# Tuning an antibody against the carrier domain of NotE

The starting design was an antibody Fv set against the carrier domain of the nonribosomal peptide synthetase NotE from Aspergillus sp. All structures and outcomes here were predicted by a model, not measured, and real binding may differ.

Target sequence: PPTTATEHALQQLYADVLELPIMRISMEDSFVRLGGDSIMAVRLVGAARQAGLVLDIRDVLGTARLEEQARKATPVS

Starting design: VH: EVQLVQSGAEVKKPGESLKISCKGSGYDFTKGESGWVRQMPGKGLEWMGDIIPRSGITYYSEKFKVQVTISADKSISTAYLQWSSLKASDTAMYYCARYGGKSKNALSYWGQGTLVTVSS VL: DIVMTQTPLSLSVTPGQPASISCRSSQSLLHFNGINLLHWYLQKPGQSPQLLIYEASNRYEGVPDRFSGSGSGTDFTLKISRVEAEDVGVYYCMQNRPDPITFGQGTKVEIK

Antibody residues carry H: for the heavy chain or L: for the light chain, and residues without a prefix belong to the target. Numbering runs sequentially along each chain.

The antibody sat over the target's E19–P21 loop and the helices around it. Three acidic residues, H:E33, H:D50 and L:D99, formed salt bridges with R24, while H:Y59 lay against that arginine. H:R54 paired with D37, and H:R98 with E19. A nonpolar stretch of the target was covered by H:I52 at L20, H:Y99 at P21, and L:H31 and L:L37 at I22. CDR-L1 also reached the helix bearing H8, Q11 and Q12.

Each variant was made from the template, meaning the best design up to that point, and compared with it.

## 1. H:N105G + H:S108E

This variant underperformed the starting design in silico and was set aside. In CDR-H3, H:N105 had hydrogen-bonded to the backbone of I22, whereas glycine, with no side chain, only grazed P21. The backbone bond from H:G32 to L18 and the packing of L:L37 on I22 also disappeared. Position H:108 made no steady contact in either form, so the glycine was the likelier cause.

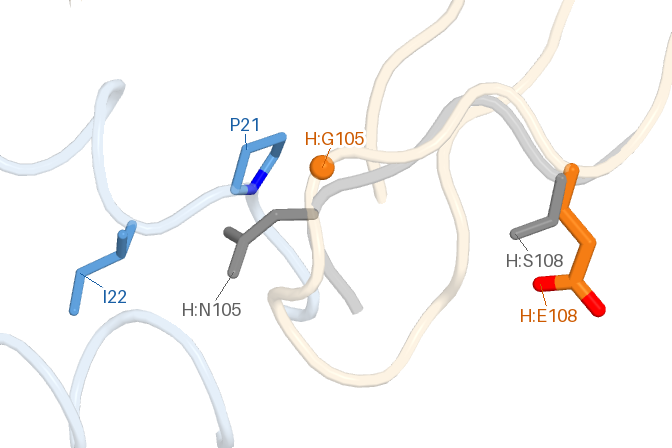
H:N105G + H:S108E near P21 and I22, with old side chains in gray, new ones in orange and target residues in blue. The close-ups each come from a single predicted structure, whose polar contacts are dashed; the description keeps to bonds found in a majority of the models.

## 2. H:S55A + L:P98Q

These swaps were predicted to improve binding, and the variant became the template. In CDR-H2, serine had only brushed R33, L34 and G35, but alanine settled against L34, as suits a methyl group beside a leucine. L:Q98 in CDR-L3 made slight contact with M23, where proline had made none. CDR-L1 lost its hydrogen bonds to Q11 and Q12, suggesting that they were dispensable. Either swap could have supplied the gain.

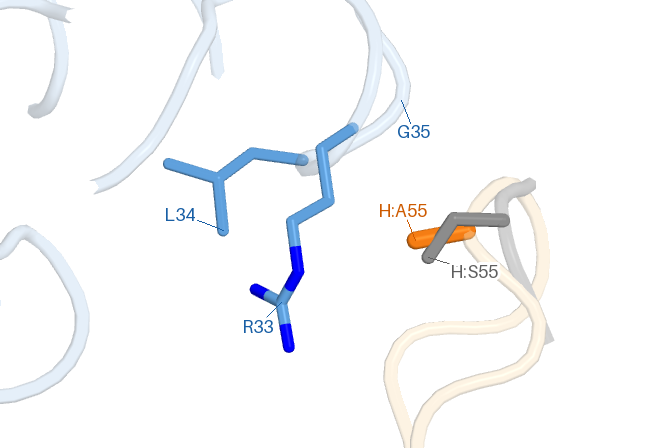
H:S55A beside R33, L34 and G35.

## 3. H:Y59Q + L:R97E

The pair was expected to reduce affinity and was not kept. Glutamine at H:59 still lay against R24, and position L:97 skimmed M23 before and after, so the contacts offered no clear explanation. An aromatic ring may support arginine's flat, charged end better than an amide does, though the charge reversal in CDR-L3 could also have mattered.

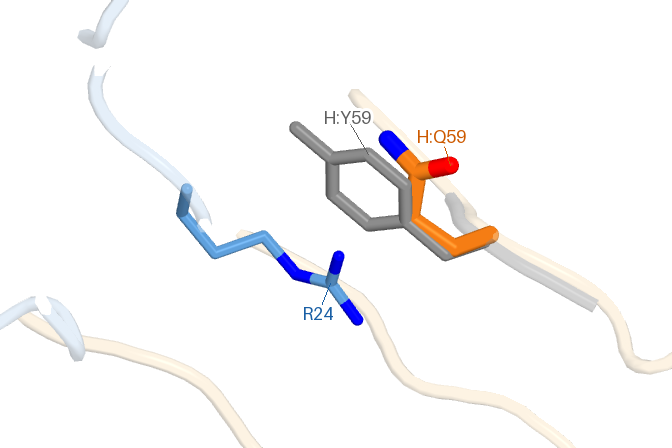
H:Y59Q next to R24.

## 4. H:K31R + L:F32S

Predicted binding was about the same, and the template stood. In CDR-H1, arginine kept lysine's salt bridge with E19 and its packing on E19 and M40, adding a hydrogen bond to the backbone of V17. It also stayed near the like-charged R43. In CDR-L1, serine gave up phenylalanine's contact with P1 and P2 and scarcely reached H8. The swaps may have offset each other, or both may have mattered little.

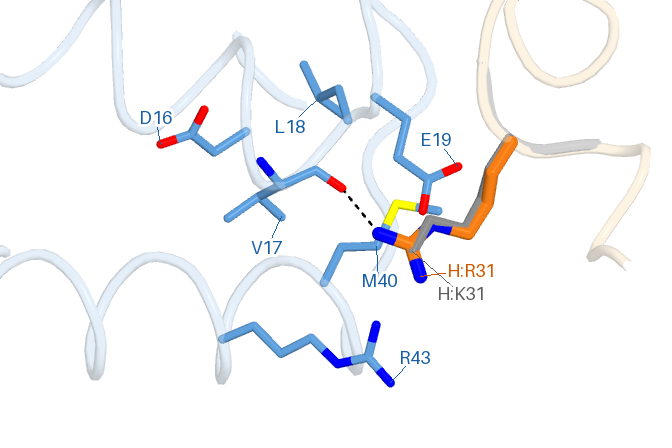
H:K31R among V17, E19, M40 and R43.

## 5. H:E33D + H:N105Y + L:F32E + L:I101E

This variant was predicted to bind more weakly and was dropped. The shorter acid at H:33 lost the salt bridge with R24 and rested on L20. Tyrosine at H:105 still packed on I22, but hydrogen-bonded to D16 in place of the I22 backbone. New polar contacts, including L:E32 with H8 and L:E101 with R24, evidently did not compensate. Charged groups pay a price for leaving water, so an added salt bridge need not be a net gain.

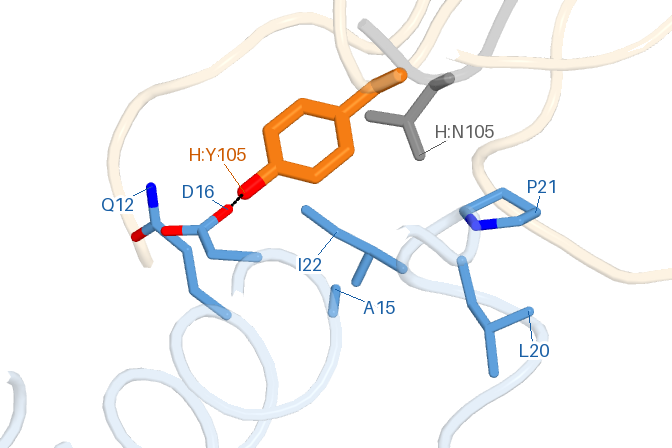
H:N105Y with D16, P21, I22 and neighboring target residues.

## 6. H:K31L + H:I57Q

The variant matched the template in silico and was not adopted. Leucine at H:31 packed on L18, E19 and M40, shedding both the attraction to E19 and the repulsion from R43, which may have been an even trade. In CDR-H2, H:I57 had only skimmed R33 and L34, so there was little to lose when glutamine made no steady contact.

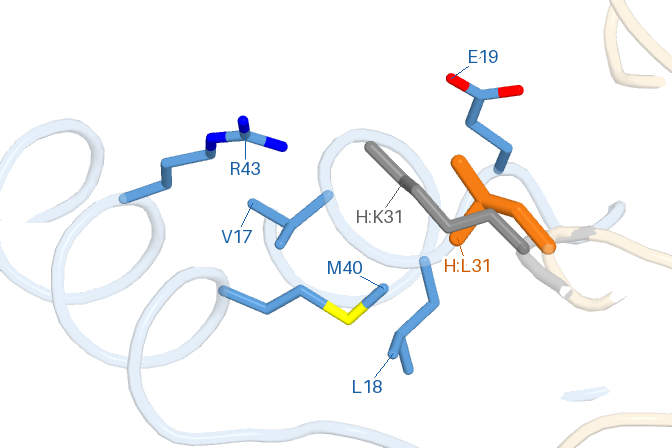
H:K31L among L18, E19, M40 and R43.

## 7. H:S103H + L:F32L

Expected affinity hardly changed, so neither swap was carried forward. Histidine in CDR-H3 just reached D16, where serine had held no contact. Leucine at L:32 lay against H8 instead of P1 and P2, apparently exchanging one peripheral contact for another of similar worth.

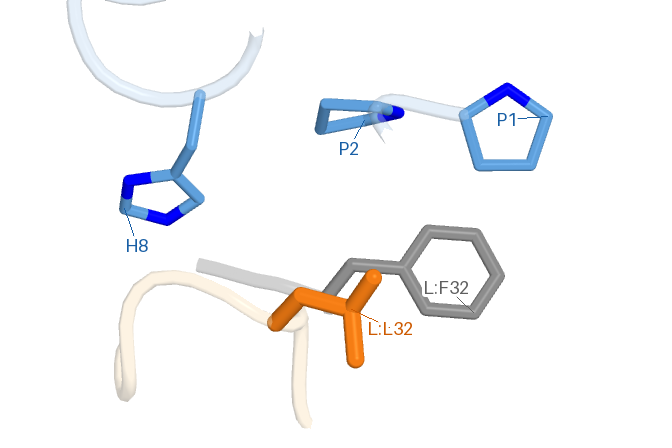
L:F32L near P1, P2 and H8.

## 8. H:R54E + H:Y59L

These CDR-H2 swaps were predicted to impair binding severely and were discarded. H:R54 had formed a salt bridge with D37, hydrogen-bonded to the backbone of G35, and packed on G35, D37 and M40. Glutamate kept only the G35 packing and put a negative charge beside D37. The bridge from H:K31 to E19 vanished too. Charge reversal was the most evident problem, although H:L59, still touching R24, lacked tyrosine's ring.

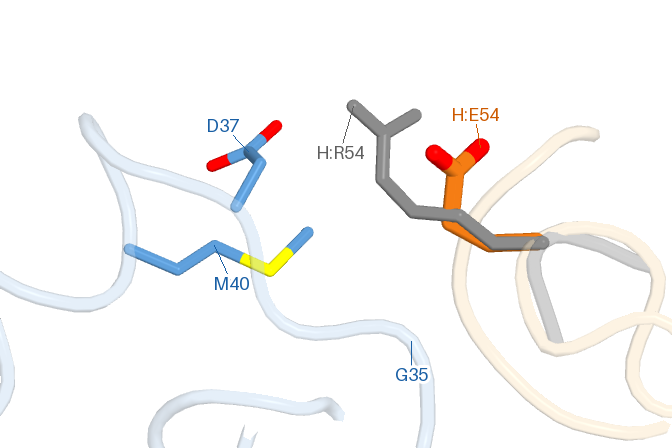
H:R54E facing G35, D37 and M40.

## 9. H:D50Q + H:A55D

This variant underperformed by a wide margin in silico, leaving the template in place. H:D50 in CDR-H2 had been paired with R24, and H:A55 had rested on L34. The altered antibody could not be placed reliably, so its contacts were unknown. Removing a partner charge from R24 and bringing a charge to a leucine were both plausible liabilities.

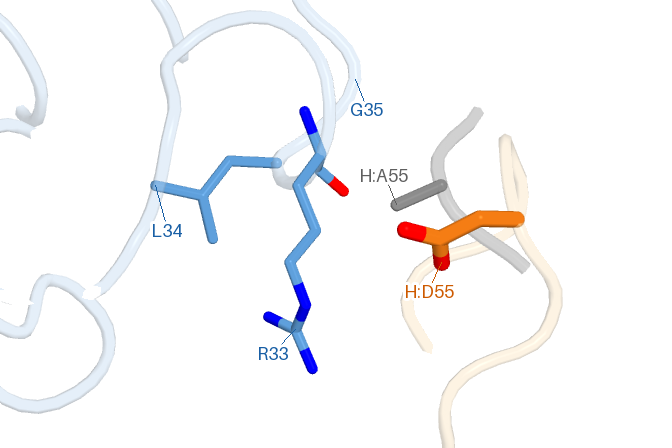
H:A55D with R33, L34 and G35.

## 10. H:D50P + H:S103N

The swaps were predicted to diminish binding and were not retained. Proline at H:50 lost the salt bridge and hardly touched R24, which now packed against H:I52 and no longer against H:E33. Position H:103 stayed out of steady contact, pointing to the missing acid, or proline's constraint on the backbone, as the probable cause.

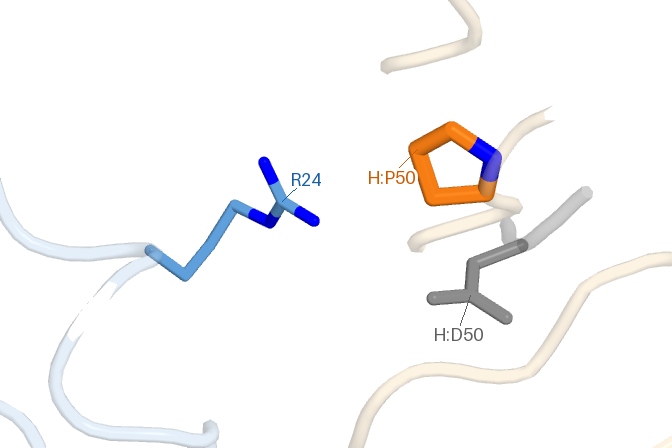
H:D50P next to R24.

## 11. H:A55S + H:Y59I

Much weaker binding was predicted for this pair, and the template stayed. Returning to serine at H:55 loosened the packing on L34 to a glancing contact, consistent with alanine having helped in variant 2. Isoleucine at H:59 still touched R24, but a branched aliphatic chain cannot stack on arginine as a ring can. Both swaps may have contributed.

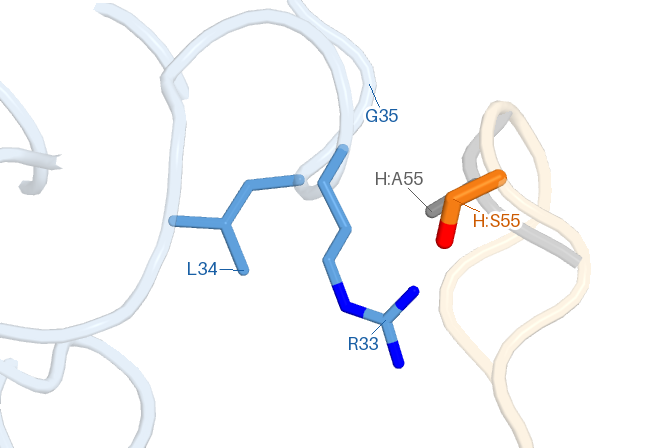
H:A55S beside R33, L34 and G35.

## 12. H:R54W + L:R97N

This combination was expected to reduce affinity sharply and was set aside. Tryptophan at H:54 preserved the hydrogen bond and packing with G35, but lost the D37 salt bridge and the M40 contact. Position L:97 remained at the fringe of M23. Together with variant 8, this suggested that holding G35 was not enough, and that arginine's charge and reach mattered.

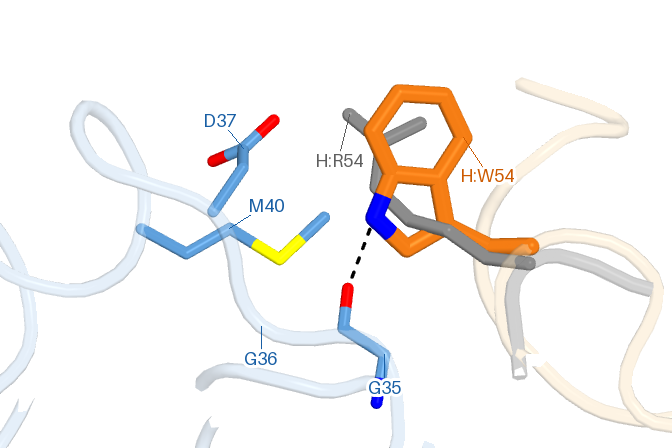
H:R54W facing G35, G36, D37 and M40.

## 13. H:G32W + H:Y59S

The variant was predicted to bind more weakly and went no further. H:G32 in CDR-H1 had made a backbone-to-backbone hydrogen bond with L18, while tryptophan packed on E19 instead. Its bulk seemed to disturb the neighborhood: H:R54 gave up its bridge to D37 and engaged L18, and H:R98 lost its bridge to E19. Serine at H:59, meanwhile, was too short to do more than brush R24.

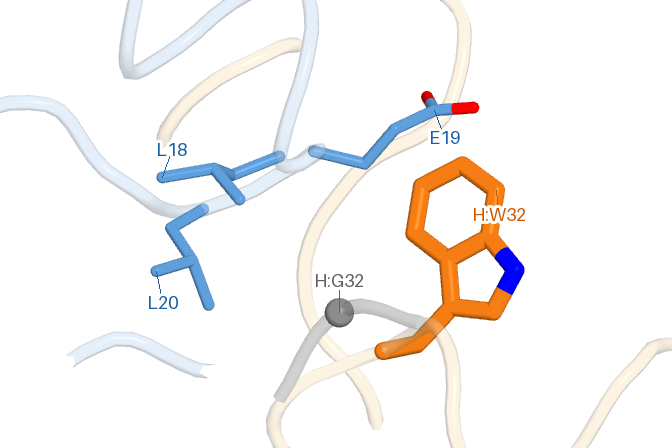
H:G32W against L18, E19 and L20.

## 14. H:D50W + H:A55L

These swaps were predicted to diminish binding greatly, and the template was unchanged. As in variant 9, no dependable arrangement of the complex emerged. Tryptophan removed an acid that had paired with R24, and leucine enlarged the side chain facing L34. Crowding at either site was possible, but there were no reliable contacts to confirm it.

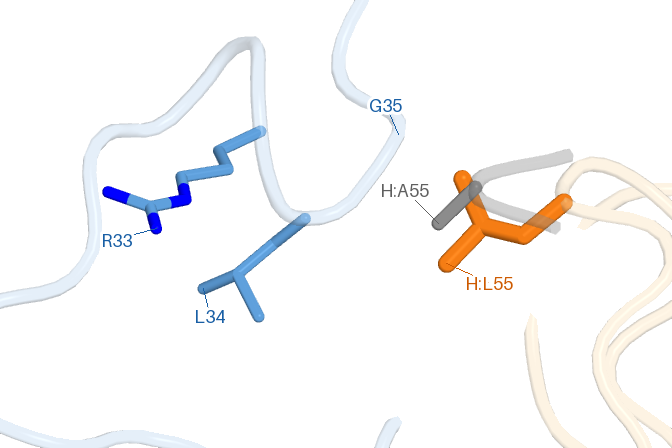
H:A55L with R33, L34 and G35.

## 15. H:S103Y + L:D99T

The variant performed about as well as the template in silico and was not taken up. Threonine in CDR-L3 lost the salt bridge with R24, and H:103 had no steady contact as either residue. Elsewhere, H:I57 met R33, H:K104 met L20, and L:N33 bonded to Q12. Either these gains compensated, or L:D99 was a less important partner for R24 than H:D50.

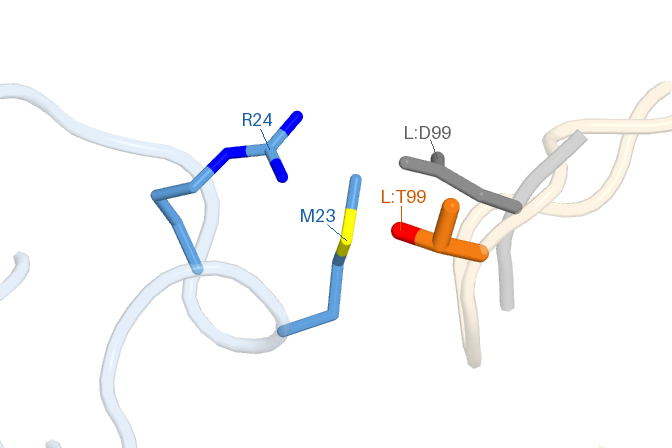
L:D99T near M23 and R24.

## 16. H:N105G + L:I101L

This pair was predicted to impair binding and was dropped. Glycine at H:105 again lost the hydrogen bond to the I22 backbone, along with the packing there. In CDR-L3, position L:101 shifted a faint contact from R24 to M23, and L:N96 stopped packing on M23. The repeat of variant 1's result with a different companion swap strengthened the case for asparagine.

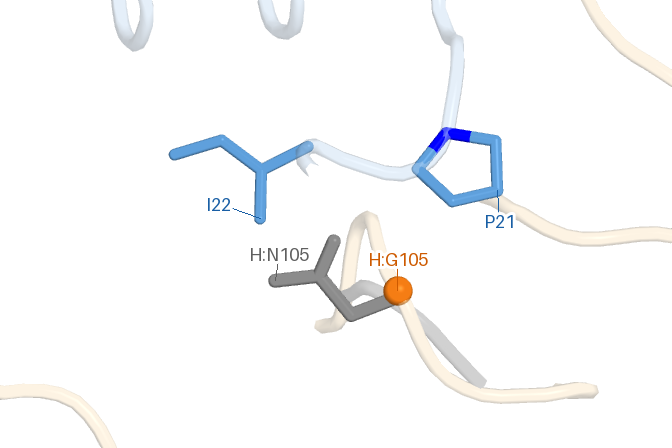
H:N105G near P21 and I22.

## 17. L:F32W + L:N96T

The swaps were expected to enhance affinity, and both entered the template. Where phenylalanine had touched P1 and P2, the larger tryptophan spread across P2, H8 and Q11 and hydrogen-bonded to Q11, as its ring NH allows. Threonine at L:96 made less contact with M23 than asparagine had, but L:I101 now packed there. The gain could have come from either loop.

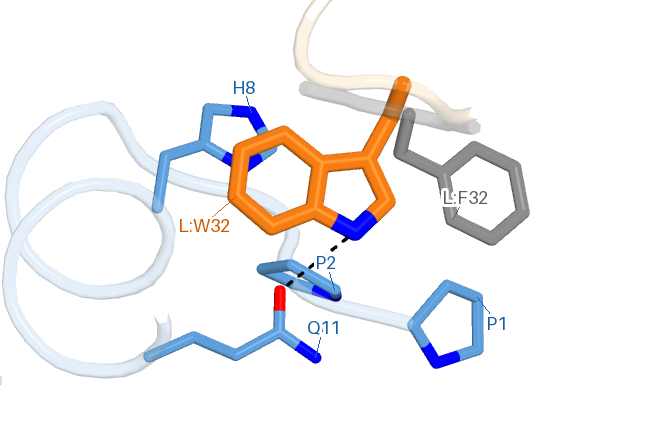
L:F32W alongside P1, P2, H8 and Q11.

## 18. H:K31R + H:E33S + H:G100A + L:W32F

This variant outperformed the template in silico and replaced it. H:R31 added a hydrogen bond to the V17 backbone while keeping the E19 salt bridge and the M40 contact. H:S33 gave up a bridge to R24, and the restored L:F32 kept only H8 of tryptophan's partners. H:A100, like the glycine before it, made no steady contact, yet H:K104 in the same loop now packed on E19 and L20.

Alanine may have steadied CDR-H3, or the smaller serine may have made room for it. No single swap could be credited, particularly as H:K31R had brought no net gain in variant 4.

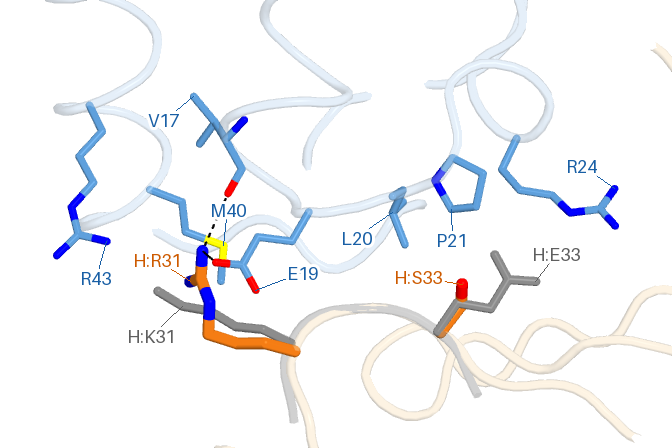
H:K31R + H:E33S with V17, E19, L20, P21, R24, M40 and R43.

## The final design and what the target wants

Variant 18 was the best overall and was predicted to bind far more tightly than the starting design. It carried H:K31R + H:E33S + H:S55A + H:G100A + L:N96T + L:P98Q, and its interface was modelled with confidence.

Final design: VH: EVQLVQSGAEVKKPGESLKISCKGSGYDFTRGSSGWVRQMPGKGLEWMGDIIPRAGITYYSEKFKVQVTISADKSISTAYLQWSSLKASDTAMYYCARYAGKSKNALSYWGQGTLVTVSS VL: DIVMTQTPLSLSVTPGQPASISCRSSQSLLHFNGINLLHWYLQKPGQSPQLLIYEASNRYEGVPDRFSGSGSGTDFTLKISRVEAEDVGVYYCMQTRQDPITFGQGTKVEIK

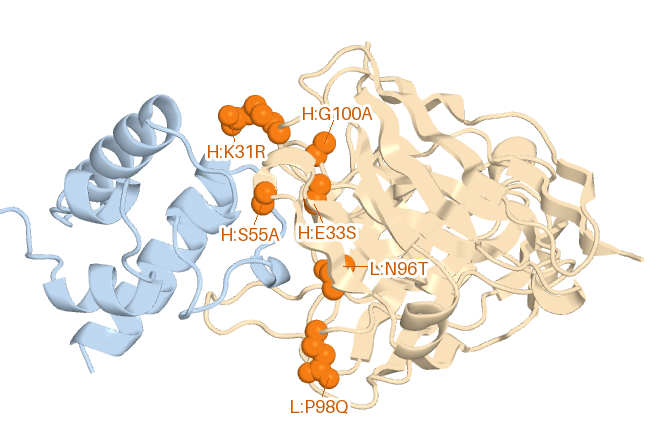
The whole final complex, with the target in pale blue, the antibody in pale orange and side chains that differ from the start as orange spheres.

Because swaps always came in groups, the preferences at single positions were inferred. The predictions most consistently favored four residues in CDR-H2: aspartate at H:50 to pair with R24, tyrosine at H:59 to lie against it, arginine at H:54 to reach D37, G35 and M40, and a small nonpolar alanine at H:55 beside L34. They also favored asparagine at H:105 for its bond to the I22 backbone.

Around these, the best design covered L20 through M23 with the aliphatic or aromatic side chains of H:I52, H:Y99, L:H31, L:L37 and L:I101. It met the target's acids with long basic residues, H:R31 at E19 and H:K104 at D16. Positions H:31, H:103 and L:32 tolerated several chemistries, and the acids at H:33 and L:99 each appeared replaceable in at least one setting.

The predictions disfavored variants that removed the charge at H:50, removed or reversed it at H:54, took the ring from H:59, made H:55 polar or bulky, replaced H:N105, or put tryptophan in place of H:G32. On the whole, they favored a few well-placed charges and a close fit to the target's backbone and nonpolar stretch over simply adding polar contacts.